# Nanobody changes at the surface of ThiS

The target is the thiamine biosynthesis protein ThiS from Alteromonadaceae: MIPVFINGQALKVDENLNLQQVLLLATEPLQLDLANIAVAFNQHIVPKSQWSEQGCREGDQIDVFSAVAGG

The starting binder is a nanobody (VHH): QVQLQESGGGLVQPGGSLRLSCAASGRTSNTAANSWFRQAPGKEREFVATASASISTTFYADSVQGRFTVSRDNAKNTVYLQMNSLKPEDTAVYYCAIHRRKSPYDTESYWGQGTQVTVSS

Structure prediction before any mutation:
């Protein structure tokens, strides 16, 4: 189990999970709508099509924002 | 606290189909998601599929998109992976996992023992 940080909030997850799985686990506690968000992974935007290819490591910083334009 | 039993693996020809089962027992309350991973000999474990507990939200690896489908039978506490149009590169040991919430920000993961899928002519 490792901590990753989503908008500064620590979430403990299995180290084998990718970004897409981590975001799925965060949907309830952070009330995320995965269809309508943008994600920065360690300060780099990760497009939705690449979430399942992005692995996570201890201490990774994930920033989630509303997808405002085009919503 | 959670025990997982995979089944349904075997030998199949290219283009064939298999359905894997992942039967869960023990404390499965607060399940957030179910996942499938696979590992071929000498390779890193790779993501196959994840589904929310209600199966309303699903994600698949690009390599299996359109060929594999996750489903769930809540009465049997069992998750399935339907694998169609199988290719030799799908040959691997397949593992299921359950991801539970202990609290909103603290999760646990439980893994099955794996079931072998071999796709060969």
């Amino acid at each position: 189990m490792i901590p990753v940080f989503i908008n500064g909030q620590a979430l403990k997850v299995d180290e084998n999970l990718n970004l897409q799985q981590v975001l799925l686990l965060a949907t309830e506690p952070l009330q995320l709508d995965l269809a309508n968000i943008a994600v920065a992974f360690n300060q780099h935007i990760v497009p939705k099509s690449q979430w399942s290819e992005q692995g996570c490591r201890e201490g990774d910083q994930i920033d989630v924002f509303s997808a405002v334009a085009g919503g | 606290q959670v025990q997982l039993q995979e089944s349904g693996g075997g030998l199949v020809q290219p283009g064939g189909s298999l359905r894997l089962s992942c039967a869960a027992s023990g404390r499965t309350s607060n399940t957030a998601a179910n996942s499938w991973f696979r590992q071929a000999p000498g390779k890193e474990r790779e993501f196959v599929a994840t589904a929310s507990a209600s199966i309303s939200t699903t994600f698949y690896a690009d390599s299996v998109q359109g060929r594999f489908t996750v489903s769930r039978d809540n009465a049997k506490n069992t998750v399935y992976l339907q694998m169609n149009s199988l290719k030799p590169e799908d040959t691997a040991v397949y593992y299921c996992a359950i991801h539970r919430r202990k609290s909103p920000y603290d999760t646990e993961s439980y893994w099955g023992q794996g079931t072998q899928v071999t796709v060969s002519s």

The site spans a target strand (Q9 to V13), the following loop (D14 to N18) and a helical stretch bearing Q21, L24, L25, E28 and P29. The binder's CDR3 forms backbone hydrogen bonds with target K12, CDR2 lies against the helix, and framework residues F37 and W111 meet the loop.

Numbering is sequential along each chain, with no antibody scheme. Changed residues belong to the binder, and the partners they touch belong to the target. All structures and binding effects here are computed, and none is measured.

## Step 1: R101L

R101 in CDR3 forms a salt bridge with target E28 and a hydrogen bond to the L25 backbone. With leucine there, the design is predicted to bind worse. L101 rests against P29, while binder Y105 loses contact with target L11 and P29. The new packing probably fails to repay these losses and that of the arginine's polar bonds.

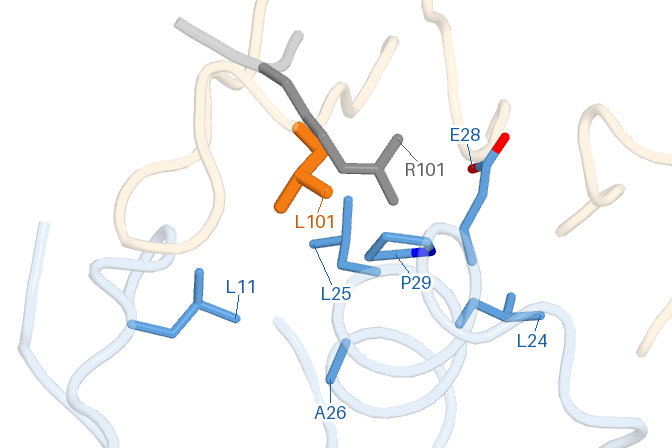
R101L near target L25, E28 and P29, with the old side chain gray, the new one orange and target residues blue. Throughout, dashed lines are the polar contacts of just the one model drawn; the text goes by what most predictions agree on, which may be fewer bonds.

## Step 2: T57D and S109A

T57 in CDR2 grazes target L24, and S109 in CDR3 sits against D14. The pair scores below the starting design. No reliable pose emerges, so contacts cannot explain the drop.

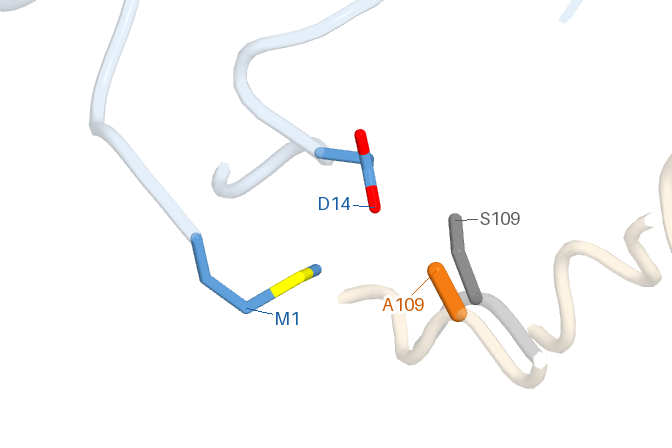
S109A beside target M1 and D14.

## Step 3: S52K, E108V and S109R

Binder S52 in CDR2 brushes target L24. In CDR3, E108 just reaches M1 and S109 contacts D14. The calculation strongly disfavors the trio and cannot place it with confidence. All three changes make the binder more positive, but whether charge is responsible is unclear.

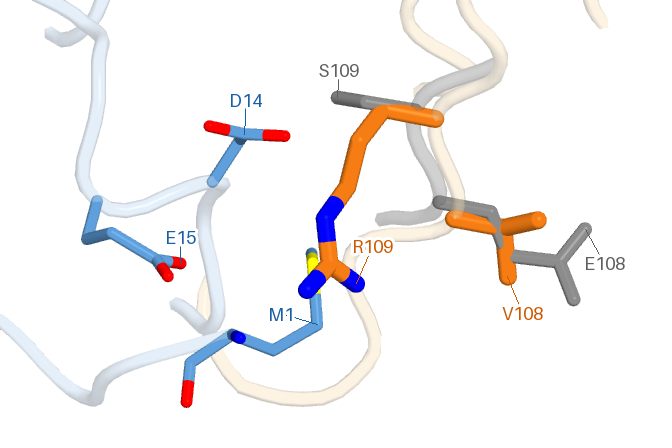
S109R and E108V laid onto the earlier pose, near target M1, D14 and E15.

## Step 4: T107S

T107 in CDR3 hydrogen-bonds to the backbone of target K12 through both its main chain and its hydroxyl. The serine variant is less likely to bind, by the model. Both bonds survive and S107 touches L25, but binder Y105 loses its hydrogen bond to target P29. Threonine's branched side chain may help hold CDR3 in shape.

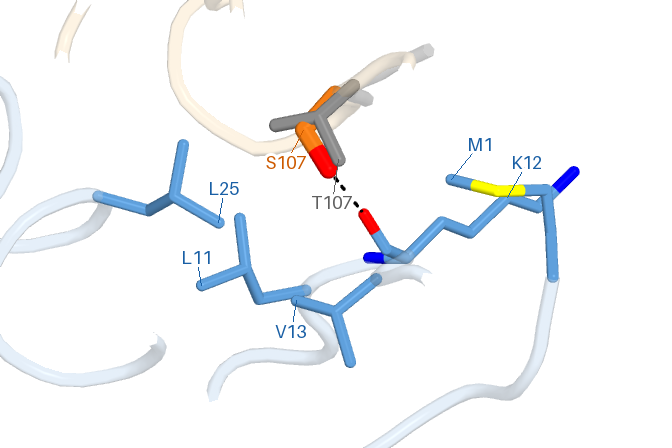
T107S among target L11, K12, V13 and L25.

## Step 5: T50S, H99M and R101H

T50 in CDR2 hydrogen-bonds to target Q21, while in CDR3 H99 leans on L17 and R101 pairs with E28. The variant scores far below the start. Its placement is uncertain, and no single change can be blamed.

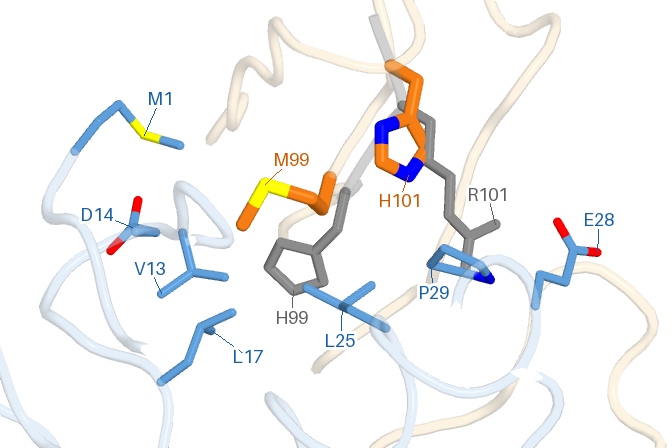
R101H and H99M laid onto the earlier pose, near target L17, L25 and E28.

## Step 6: S52N, S54G and D106S

In CDR2, S52 skims target L24 and S54 has no stable partner. D106 in CDR3 lies against K12. Predicted binding is much worse, with no dependable pose. Glycine could loosen CDR2, or losing aspartate could weaken attraction to the lysine, but both ideas are conjecture.

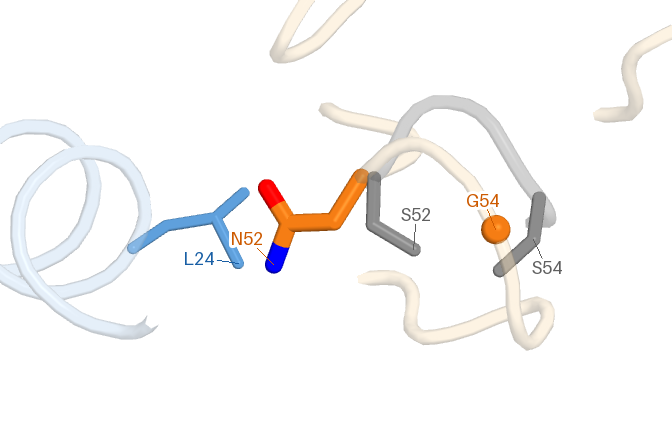
S52N and S54G laid onto the earlier pose, beside target L24.

## Step 7: A51S and S109I

A51 in CDR2 has marginal contact with target L24, and S109 rests on D14. The calculation disfavors the pair, so the start remains the best design so far. Both new residues keep those contacts, but binder W111 loses its hold on target D14 and N16. A bulky, nonpolar residue at 109 may disturb this polar corner.

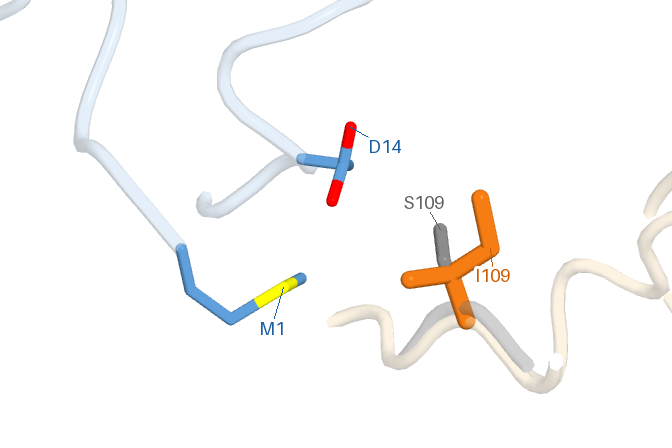
S109I beside target M1 and D14.

## Step 8: S52N and T107I

Binder S52 lightly touches target L24, and T107 makes its two hydrogen bonds to K12. This variant is predicted to bind better, and both changes are carried forward.

I107 keeps the main-chain bond and trades the hydroxyl bond for packing against L11, V13 and L25, while N52 still only grazes L24. Elsewhere, binder T50 and Y105 lose hydrogen bonds to target Q21 and P29, respectively. Covering the hydrophobic patch plausibly outweighs these losses, though neither change is tested alone.

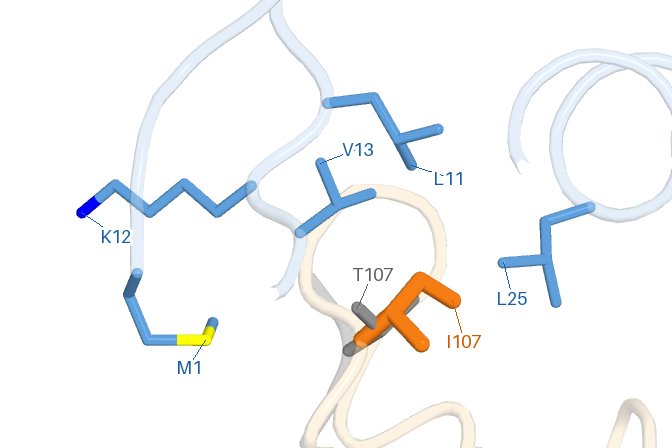
T107I among target L11, K12, V13 and L25.

## Step 9: A33I, T57R and I107T

A33 in CDR1 scarcely reaches target L24 and L25, T57 now rests on L24, and I107 covers L11, V13 and L25. The combination scores above the step 8 design. It becomes the best design so far, carrying I33, N52 and R57, with threonine restored at 107.

I33 fits against Q21, L24 and L25, and R57 forms a salt bridge with target D33. T107 regains its second bond to K12 while touching L11 and L25, although binder S35 loses its bond to target Q21. Fuller packing on the helix and the new charge pair are likely contributors, but their shares cannot be separated.

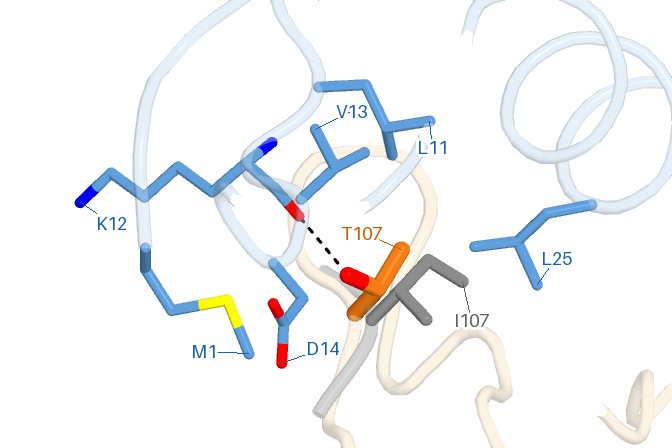
I107T among target L11, K12, V13 and L25.

## Step 10: T50F and S109N

T50 sits against target Q21, and S109 now hydrogen-bonds to D14. By the model, the variant is far less likely to bind than the step 9 design. F50 spreads over Q20, Q21 and L24, but binder F59 loses target L24, and N109 touches D14 without the hydrogen bond. Crowding by the ring, the missing bond or both may be responsible.

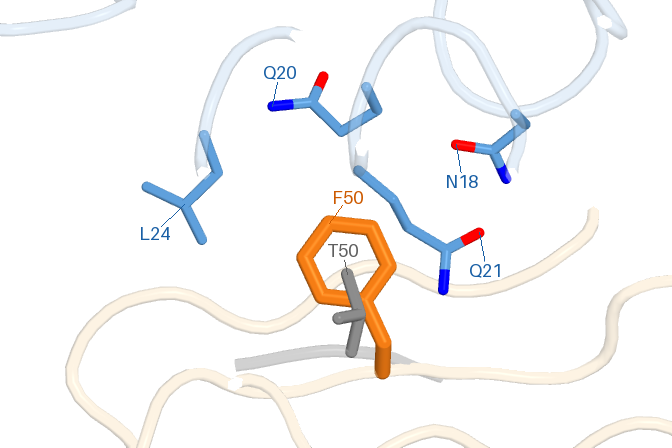
T50F near target Q20, Q21 and L24.

## Step 11: N52T

In the best design so far, N52 contacts target L24 and hydrogen-bonds to E28. Threonine scores about the same and is not kept. T52 only brushes both residues, which suggests that the asparagine's bond adds little.

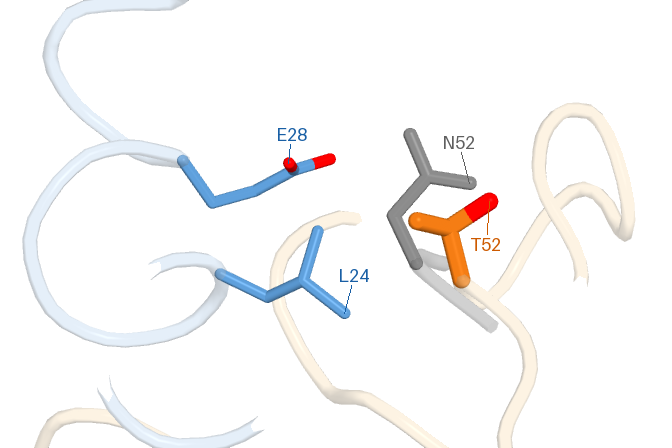
N52T beside target L24 and E28.

## Step 12: I33Y, N52S and R100E

I33 lies against target Q21, L24 and L25, N52 bonds to E28, and R100 in CDR3 skims L25. The set is heavily disfavored by the calculation. Y33 keeps the leucines but loses Q21, binder S52 has no steady partner, and E100 remains peripheral. Binder S109 also loses its bond to target D14. Tyrosine may fit the helix poorly, though the charge reversal at 100 could matter too.

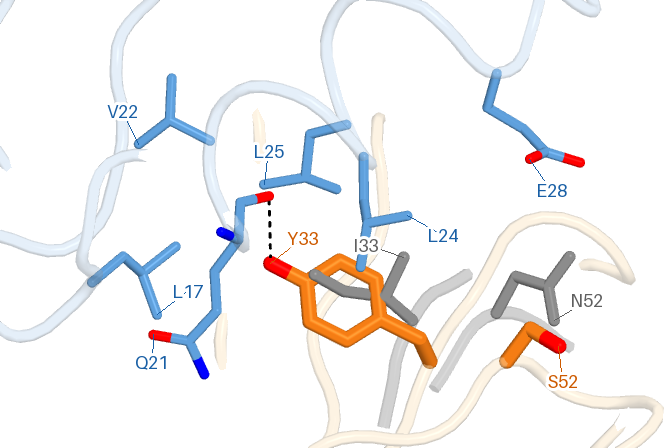
I33Y and N52S near target Q21, L24, L25 and E28.

## Step 13: D106S and S109I

D106 now only grazes target L11 and K12, while S109 hydrogen-bonds to D14. The pair is predicted to bind much worse, and there is no trustworthy pose to inspect. Isoleucine's side chain cannot hydrogen-bond to aspartate, which may account for part of the decline.

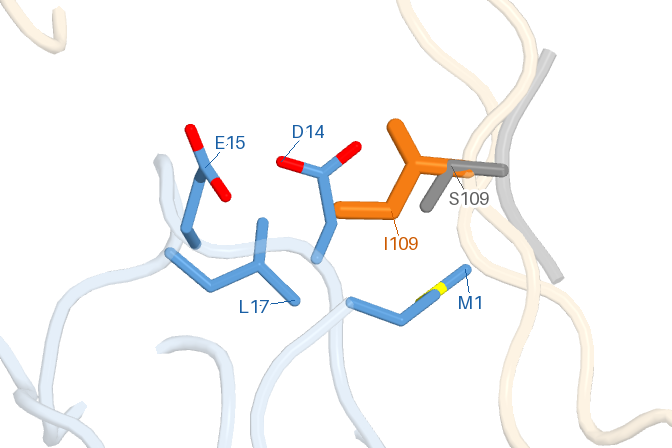
S109I laid onto the earlier pose, near target D14, E15 and L17.

## Step 14: N52G and F59G

In CDR2, N52 touches target L24 and E28, and F59 covers Q20 and L24. The calculation finds little difference, so the step 9 design stays. The glycines give up nearly all those contacts, while binder framework residue D62 gains packing and a backbone hydrogen bond with target E53. Either this compensates or the two side chains contribute little.

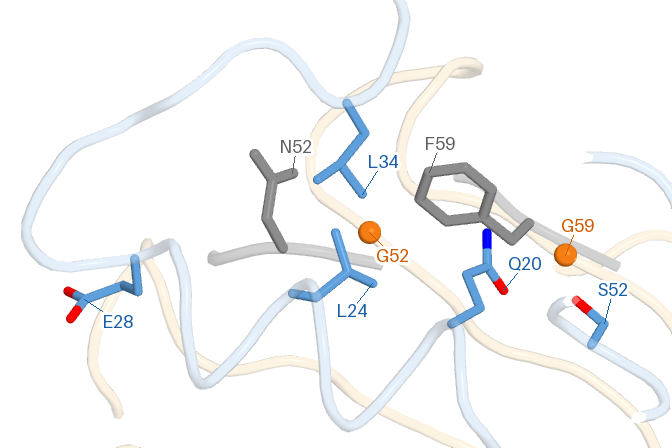
F59G and N52G near target Q20, L24 and E28.

## Step 15: I33T and N52H

I33 nestles against target Q21, L24 and L25, and N52 meets L24 and E28. The result scores far below the best design so far and has no reliable placement. Since position 52 tolerates threonine and glycine, lost hydrophobic bulk at 33 is the likelier cause, although the larger histidine could also interfere.

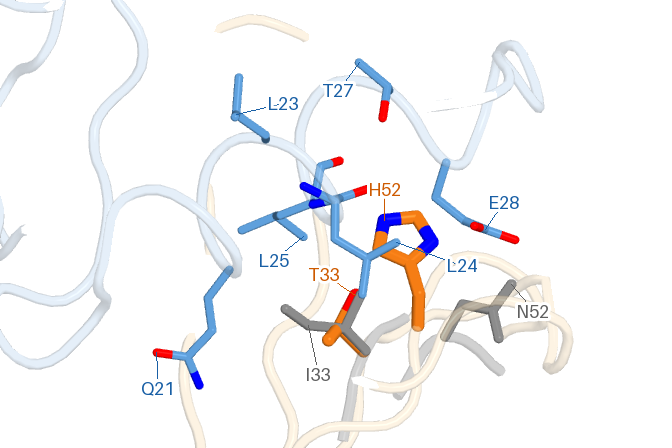
I33T and N52H laid onto the earlier pose, near target Q21, L24, L25 and E28.

## Step 16: R101I

R101 now lies against target L25 and P29 and hydrogen-bonds to the A26 backbone. Isoleucine is favored by the calculation and is kept. I101 settles against L11 and L25, joining the hydrophobic patch between strand and helix.

The contrast with leucine in step 1 may reflect context, since the arginine there has a salt bridge to lose and here has none. Shape may also matter, as isoleucine reaches the two target leucines whereas L101 meets P29.

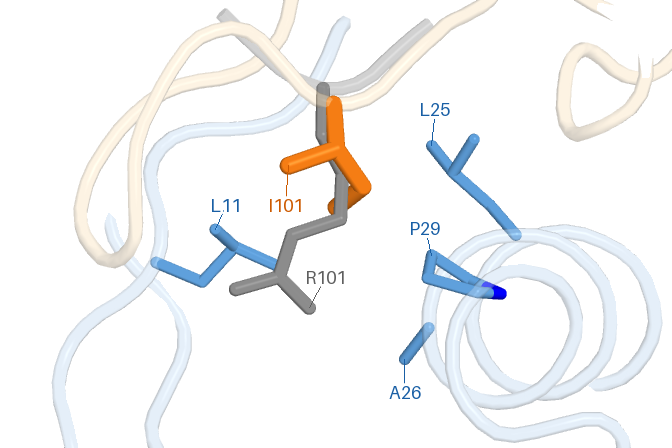
R101I among target L11, L25, A26 and P29.

## The resulting design

The best design overall carries A33I, S52N, T57R and R101I: QVQLQESGGGLVQPGGSLRLSCAASGRTSNTAINSWFRQAPGKEREFVATANASISRTFYADSVQGRFTVSRDNAKNTVYLQMNSLKPEDTAVYYCAIHRIKSPYDTESYWGQGTQVTVSS

It is predicted to bind far better than the start, and its interface is modelled with confidence.

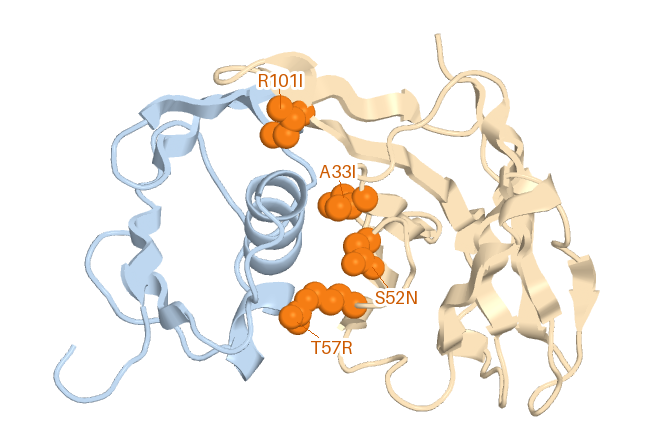
The final complex, with the target pale blue, the binder pale orange and the side chains changed from the start as orange spheres.

## What ThiS wants from a binder

The predictions favor branched hydrophobic side chains over target L11, L24 and L25, supplied by binder I33 and I101. Only I101 shows its benefit as a lone change. Along the target strand, the favored designs keep backbone bonds from binder positions 105 and 107 to K12, with threonine or isoleucine at 107.

Around this core, they favor polar partners for the target's aspartates: binder S109 and W111 at D14, and R57 at D33. Binder F37, F47, T50 and H99 add packing around target L17 and Q21, while positions 52 and 59 appear more forgiving.

The calculations argue against serine at 107 and, in the starting context, leucine at 101. Tyrosine or threonine at 33, phenylalanine at 50, serine at 106 and every tested replacement of S109 also occur only in disfavored designs, though always alongside other changes.